Engineer: This site mixes greasy helical surface with charged side chains, so a binder must cover the one without stranding the others away from water. The target is a Nitrospirota protein containing a type I restriction enzyme R protein N-terminal domain.

Target sequence: MDEYLSHIGLTQVQRRVVDFLISHKGYSNEDIEVNREFKIDLLDASFNARADIALKIEGKIFCIIKCVMNSLESWERHSIAFGRVVESYQIPYAIITDSENARVLDVVEGKLISEGLDSIPSRTDARKFINEKAFSPYSKEKAEREKRILYAFDAIGCSTNLD

Starting minibinder, our first incumbent: GKEEEISEDRREWVKKLKKKLEQMIFIISRLMDISDEEKDEARSFKQLVEQRVRRLERKDKSDDETFEKAIKQFKKEAKEFFNEFVDEVDED

The predicted pose of the binder on its target:
């Protein structure tokens, strides 16, 4: 049953992005996880959040990527919340892309840094960032709100087989 | 047959969606430090969700294109509302 109305498109977008990362940005397969799940515990619920792509250097996730068909801007707040709360530290970069364009976000500051596929950090850039930055946890007292925002995006349209 | 199987799959999908949205509404209503205006907006969102779920339930025997279009429209409207809601909450 094809209940999964856009899953083929997201899989295609995801594949194109992985190919781009490898062919144009210097990443290897070992740097890239696809469909990486994180268990998120709220005070009164739990759920799994999924990163379409996670970029790692030396075992540390420095970037998560959401692959969408359109409306990149409408996913910025979701991606910021995601990067703030899914690990024990804030993942510094979040990217939203449809494989033609990209919006690169600073998770810590909650701001757009740059646009375009060419602005996606290269592996060399990533190593420099990791050597220069301390990855700190998000505020424990603010984390519950971010997790609830993330949960709400999941309920609306982040169910795997509905988008 | 195949038509009955598709309808049962859609009915189950709508049931899951309804449950997730009810949980989401419960979670949103417990966001810390939201104003009375924001609570009223969450109530309005609940009404939108209930209305759209009823429409989806009525379309469970429609053709695939009509059902798919209804789902996409619902997700678009819900996401737009939630982004506006969060923007307002962030400003507080």
């Amino acid at each position: 049953m094809d209940e999964y109305l856009s899953h083929i498109g997201l899989t295609q977008v995801q594949r194109r992005v992985v190919d781009f990362l490898i062919s144009h940005k210097g990443y290897s397969n070992e740097d890239i996880e696809v469909n990486r799940e994180f268990k998120i515990d709220l005070l009164d619920a739990s759920f799994n959040a999924r990163a379409d792509i996670a970029l790692k250097i030396e075992g540390k996730i420095f970037c998560i990527i959401k692959c969408v068909m359109n409306s990149l801007e409408s996913w910025e707040r979701h991606s910021i919340a995601f990067g703030r709360v899914v690990e024990s530290y804030q993942i510094p970069y979040a990217i939203i892309t449809d494989s033609e364009n990209a919006r690169v976000l600073d998770v810590v500051e909650g701001k757009l840094i740059s646009e375009g596929l060419d602005s996606i950090p290269s592996r060399t850039d990533a190593r420099k960032f990791i050597n220069e930055k301390a990855f700190s946890p998000y505020s424990k007292e603010k984390a519950e709100r971010e997790k609830r925002i993330l949960y709400a995006f999941d309920a609306i349209g982040c169910s795997t087989n509905l988008d | 047959g195949k038509e009955e199987e598709i309808s049962e799959d859609r009915r189950e999908w709508v049931k899951k969606l309804k449950k997730k949205l009810e949980q989401m509404i419960f979670i949103i209503s417990r966001l810390m430090d939201i104003s009375d205006e924001e609570k009223d907006e969450a109530r309005s969102f609940k009404q939108l969700v209930e209305q759209r779920v009823r429409r989806l339930e009525r379309k469970d025997k429609s053709d695939d294109e009509t059902f798919e279009k209804a789902i996409k429209q619902f997700k678009k409207e819900a996401k737009e509302f939630f982004n506006e809601f969060v923007d307002e909450v962030d400003e507080d």

Analyst: Every structure and outcome here is computed, with no binding measurements behind it.

Engineer: The binder's E5, in helix 1, has no steady target contact. Is the E5Q mutant predicted to lose affinity?

Analyst: Yes, heavily, and no reliable complex emerges. The change removes a negative charge, but the contacts don't explain the loss.

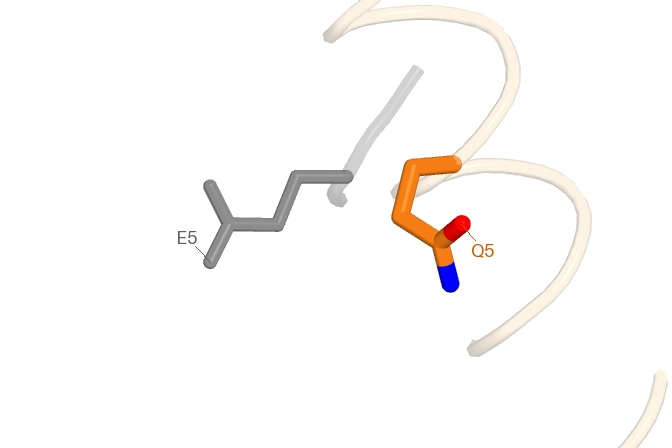
E5Q, with no target residue near enough to draw; close-ups show old side chains gray, new ones orange and target residues blue. These views use one predicted model apiece and draw its polar contacts as dashes; the text follows the consensus of the predictions, so the two can differ.

Engineer: D90, in helix 3, forms salt bridges with the target's R77 and R145. Does D90Q leave predicted affinity intact?

Analyst: No, it drops sharply, and the pose becomes uncertain. Neutral glutamine probably cannot replace a carboxylate between two arginines.

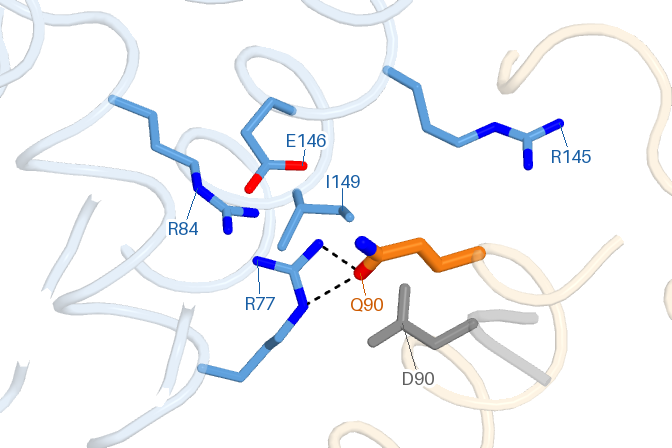
D90Q with target residues R77, R145 and I149.

Engineer: I28, in helix 1, rests against the target's A152. Would I28Q leave modelled binding unaffected?

Analyst: No, it falls steeply, with no dependable pose. A polar amide is likely a poor partner for alanine's methyl group.

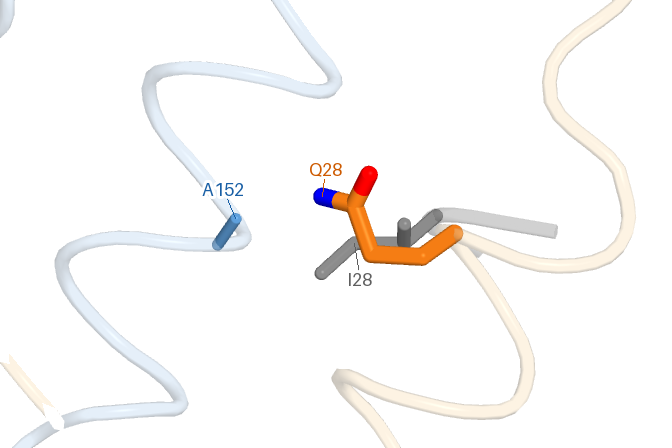
I28Q beside the target's A152.

Engineer: M24, in helix 1, covers the target's Y151, A152, A155 and I156, while F82, in helix 3, covers its I149, A152, F153 and I156. Does M24S/F82R lose predicted affinity?

Analyst: Yes, a great deal, and its placement is unresolved. Shrinking one hydrophobic residue and charging another plausibly spoils the central packing, though their effects can't be separated.

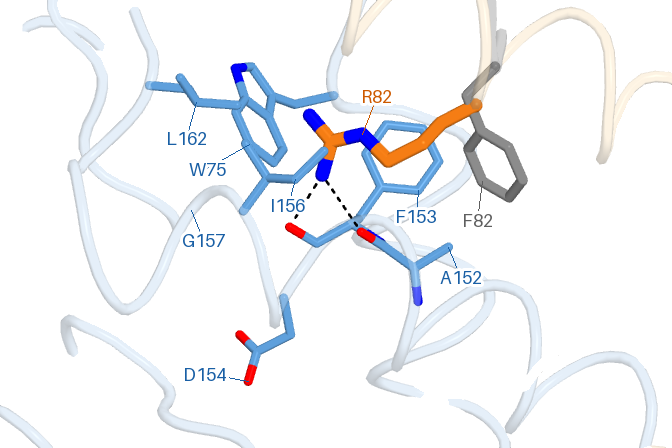
F82R with target residues A152, F153 and I156.

Engineer: I6, in helix 1, touches the target's M1, and A78, in helix 3, its I156. Does I6E/A78K/F82Y, which also changes that phenylalanine, leave expected affinity intact?

Analyst: No, it drops sharply, without a trustworthy pose. All three changes bring charge or polarity to nonpolar contacts, so any could contribute.

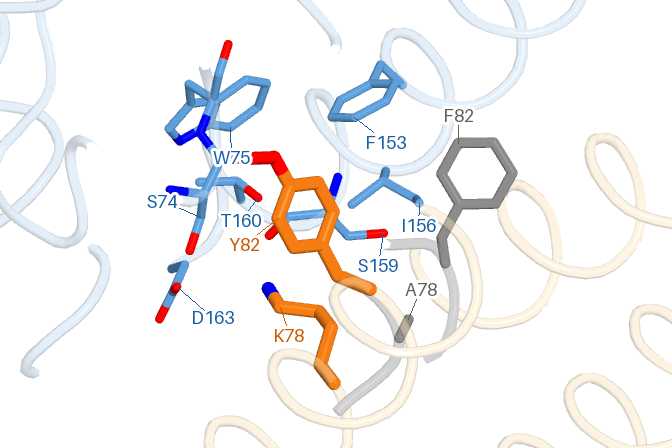
F82Y and A78K with target residues W75, F153 and I156.

Engineer: L31, in the loop after helix 1, leans on the target's R148, and V86, in helix 3, on its R77 and I149. Would L31F/V86M leave predicted binding unaffected?

Analyst: No, it falls a long way, and the docking is uncertain. Both replacements stay hydrophobic but are larger, so shape may be the problem.

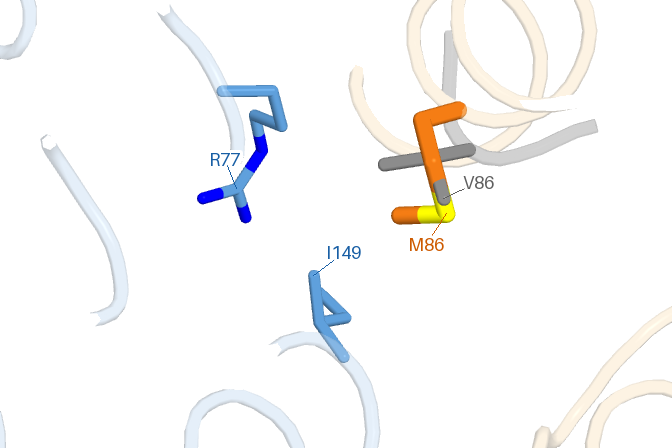
V86M with target residues R77 and I149.

Engineer: In helix 3, K75 grazes the target's I156, G157 and D163, and V89 contacts its R145 through packing and a backbone hydrogen bond. Changing both along with L31, does L31E/K75I/V89M lose predicted affinity?

Analyst: Yes, affinity is lost in the model, and no pose is convincing. An acid near R148 might sound attractive, but with several changes and no reliable structure, the cause stays open.

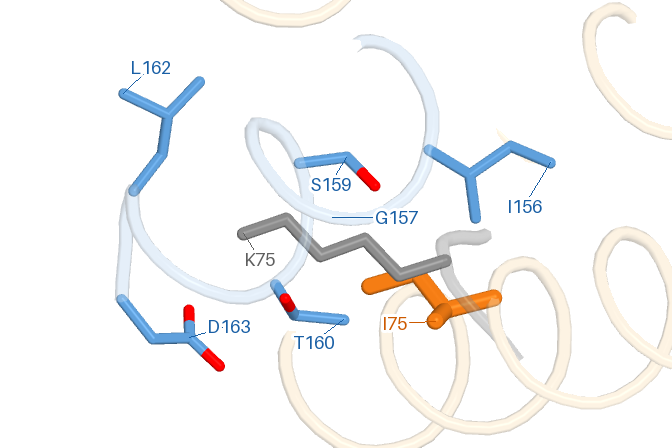
K75I with target residues I156, G157 and D163.

Engineer: R30, in helix 1, forms a salt bridge with the target's D44. Does I6L/R30L/F82H, which also changes the residue on M1 and the central phenylalanine, leave computed affinity intact?

Analyst: No, it drops steeply, with no settled pose. A smaller, more polar histidine may cover the hydrophobic patch poorly, but it isn't isolated here.

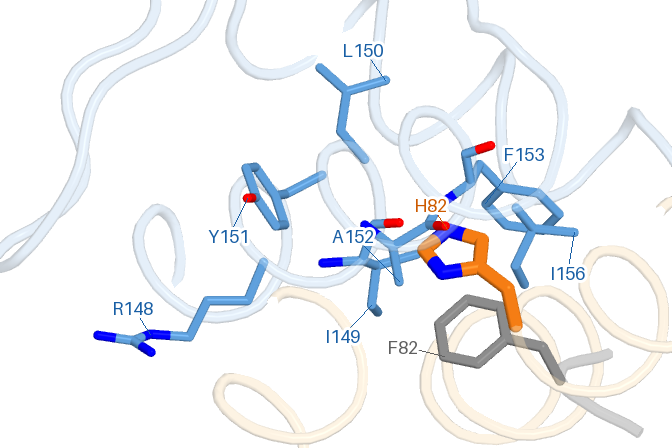
F82H laid onto the earlier design's pose, with target residues I149, A152, F153 and I156.

Engineer: Back to E5, which lacks a steady partner. Would E5F leave predicted binding unaffected?

Analyst: No, it falls sharply, and the complex is again uncertain. Both E5 mutants remove the acid, so its charge may matter indirectly, although no contact shows how.

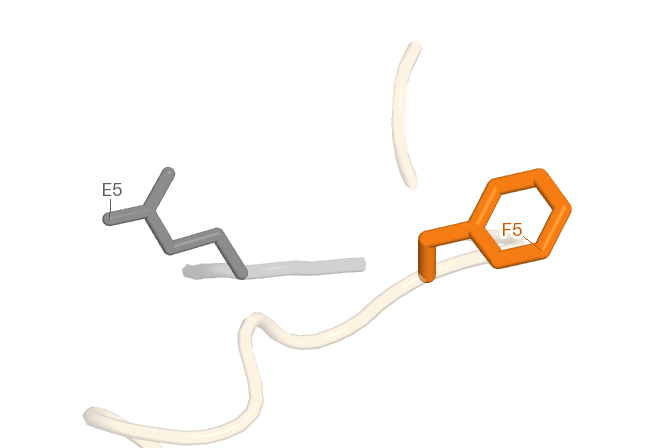
E5F laid onto the earlier design's pose, with no target residue near enough to draw.

Engineer: E68, in helix 3, lies against the target's L5. Is E68K predicted to lose affinity?

Analyst: No, it gains affinity in the model and becomes the incumbent. K68 has no steady target contact, so the contacts offer no explanation, though the charge reversal might act at longer range.

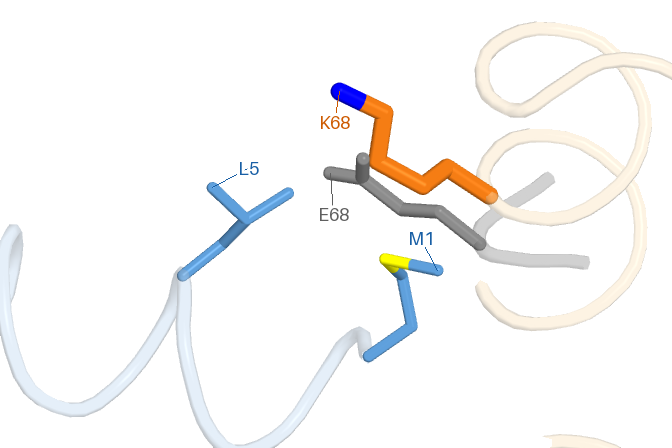
E68K with target residues M1 and L5.

Engineer: On that background, does I28F, at the contact with the target's A152, leave predicted affinity intact?

Analyst: No, it drops. F28 gives up A152 and only brushes the target's R148, although the binder's K20 picks up the target's C158. Together with I28Q, this suggests the position needs both isoleucine's nonpolar character and its shape.

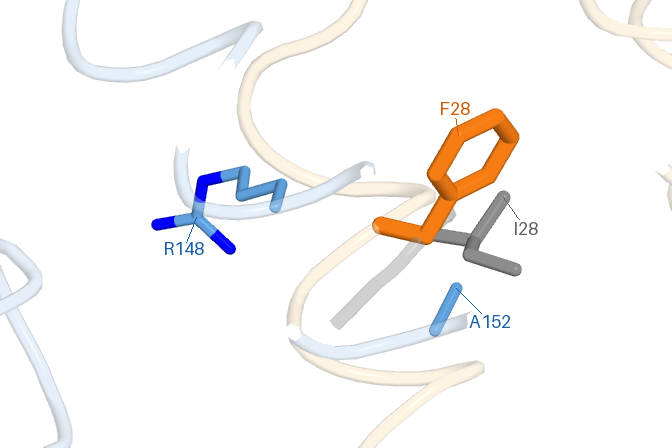
I28F with target residues R148 and A152.

Engineer: K20, in helix 1, pairs with the target's D154 and touches its A155. L31 now meets the target's R145 and R148, and A78 its I156. Would K20M/L31I/A78T leave modelled binding unaffected?

Analyst: No, it falls heavily, with no credible pose. Methionine cannot keep the salt bridge, and the other changes add branching near the backbone, either of which could hurt.

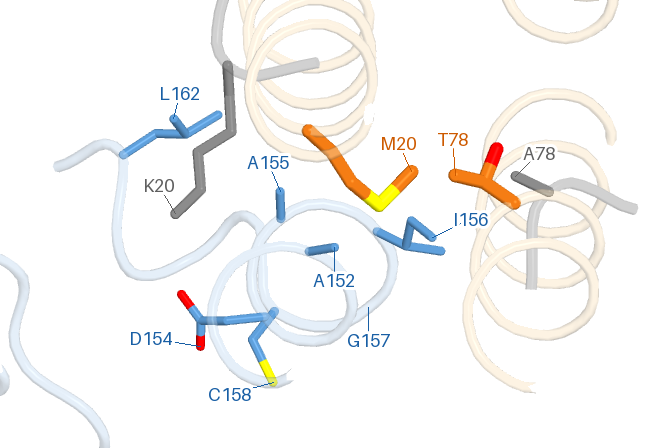
K20M and A78T laid onto the earlier design's pose, with target residues D154, A155 and I156.

Engineer: I27, in helix 1, touches the target's L42, R148 and Y151, with a backbone hydrogen bond to R148. R30 pairs with D44 but sits near the like-charged R148, and F82 holds its central patch. Does I27W/R30Y/F82I lose predicted affinity?

Analyst: Yes, and the pose shifts. W27 only skims Y151, Y30 has no steady partner, and I82 keeps A152, F153 and I156 but loses I149. The binder's K79 gains I156, while its M24 loses A155 and its L31 loses R148. The new shapes probably seat the helices less well.

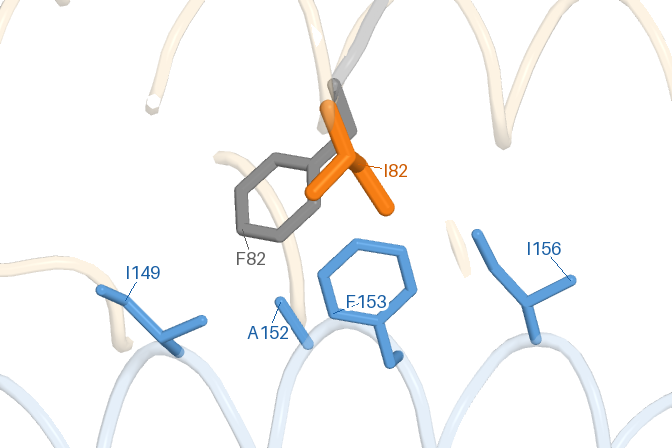
F82I with target residues I149, A152, F153 and I156.

Engineer: F67, in helix 3, has no steady target contact, while M24 and A78 both reach the target's I156. Does M24R/F67Y/A78G leave expected affinity intact?

Analyst: No, it drops sharply, and the placement is doubtful. Arginine puts charge on a nonpolar patch and glycine tends to loosen helices, so there is more than one suspect.

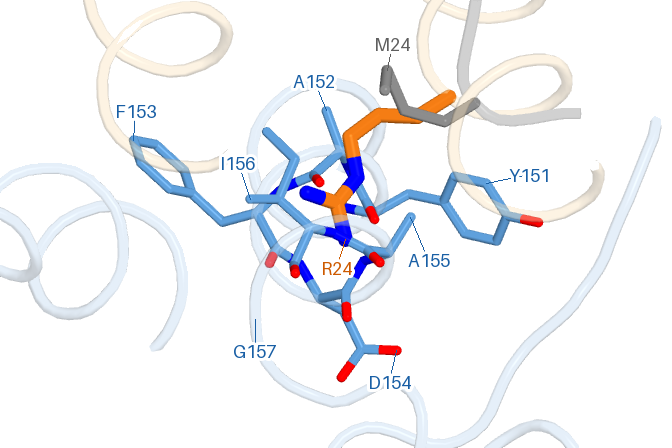
M24R laid onto the earlier design's pose, with target residues Y151, A152, A155 and I156.

Engineer: K79, in helix 3, hydrogen-bonds to the target's S74 and rests on S74 and W75, while K20 meets its D154 and A155. Would K20R/K79R leave predicted binding unaffected?

Analyst: No, it rises greatly, making this the incumbent. R20 still touches A155 and trades the salt bridge for a hydrogen bond to the A155 backbone. R79 keeps lysine's contacts and adds the target's F153 and C158. Arginine's reach and flat, hydrogen-bonding tip plausibly help, though neither change earns the credit alone.

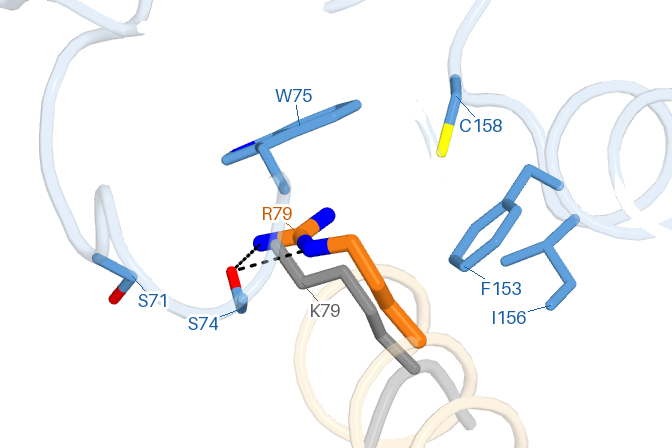
K79R with target residues S74, W75, F153 and C158.

Engineer: I27 now sits against the target's L42, R148 and Y151, R30 has no steady partner, and K76, in helix 3, grazes the target's S71. Does I27M/R30Q/K76H lose predicted affinity?

Analyst: No, it gains affinity in the model and takes over as incumbent. M27 lies on L42 and Y151 with a backbone hydrogen bond to R148, and the binder's I28 regains A152. Q30 stays unpartnered, and H76 only brushes S71. Flexible methionine may fit better, or less positive charge may suit the arginine-rich site.

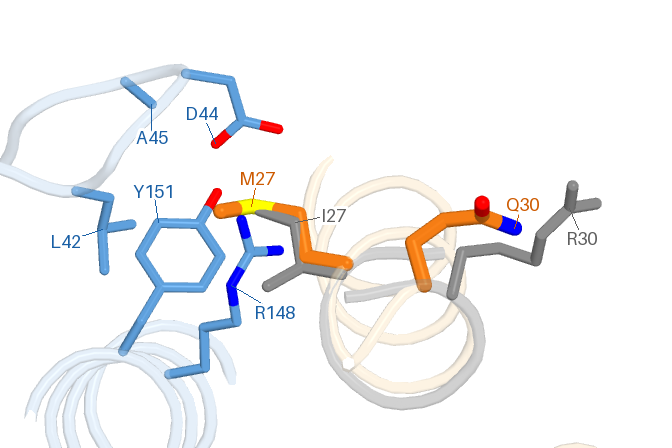
I27M and R30Q with target residues L42, D44, R148 and Y151.

Engineer: K72, in helix 3, has no steady target contact, and A78 still touches the target's I156. Does K72Y/A78L leave predicted affinity intact?

Analyst: No, it drops, even though Y72 gains a hydrogen bond to the target's N70 and L78 keeps I156. Leucine might crowd a spot suited to alanine, but the contacts don't establish that.

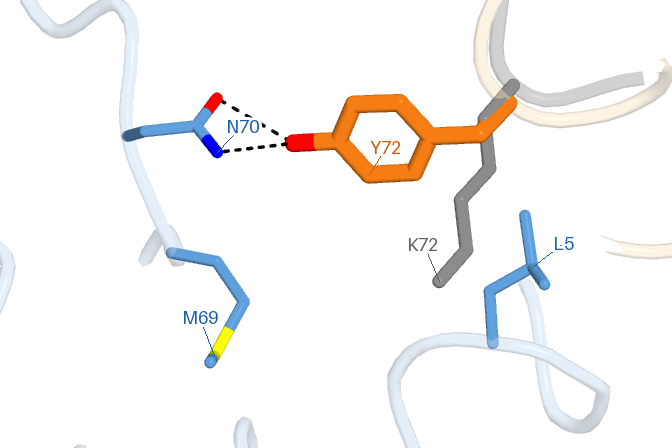
K72Y with target residues L5, M69 and N70.

Engineer: Which design comes out best overall?

Analyst: The incumbent carrying K20R/I27M/R30Q/E68K/K76H/K79R. It has a confidently modelled interface and far better predicted binding than the start.

Its sequence: GKEEEISEDRREWVKKLKKRLEQMIFMISQLMDISDEEKDEARSFKQLVEQRVRRLERKDKSDDETFKKAIKQFKHEAREFFNEFVDEVDED

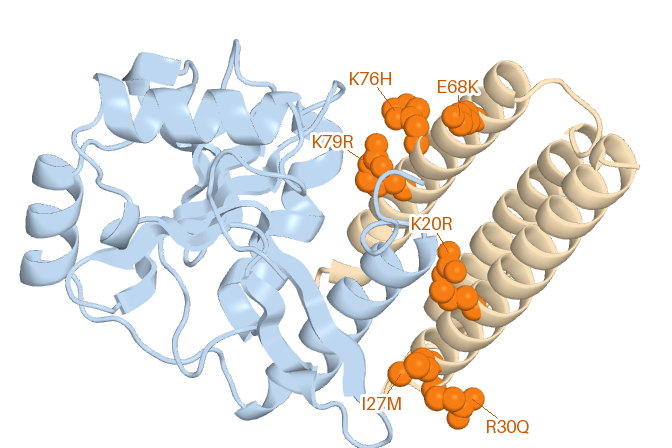
The final complex, target pale blue and binder pale orange, with side chains that differ from the start as orange spheres.

Engineer: What does this target want from a binder?

Analyst: The predictions favor a fitted hydrophobic center. The binder's L21, M24, I28, A78, F82 and V86 cover the target's helical stretch from I149 to I156, with M27 on its L42 and Y151, and L31 and V89 against its arginines.

Around that, they favor arginines at binder positions 20 and 79, reaching the target's A155 backbone and its S74 and W75, and N83 bonding to the S74 backbone. Acids suit the target's arginines, with D90 on R77 and, in the final model, helix 2's E38 on R145. E5 and K68 are also favored, for reasons the contacts don't show.

They argue against neutralizing D90 and against glutamine or phenylalanine at position 28. Mutants that change M24, L31, A78 or F82 all fare worse too, though always with accompanying changes, so avoiding new charge or bulk in the center is a more tentative lesson.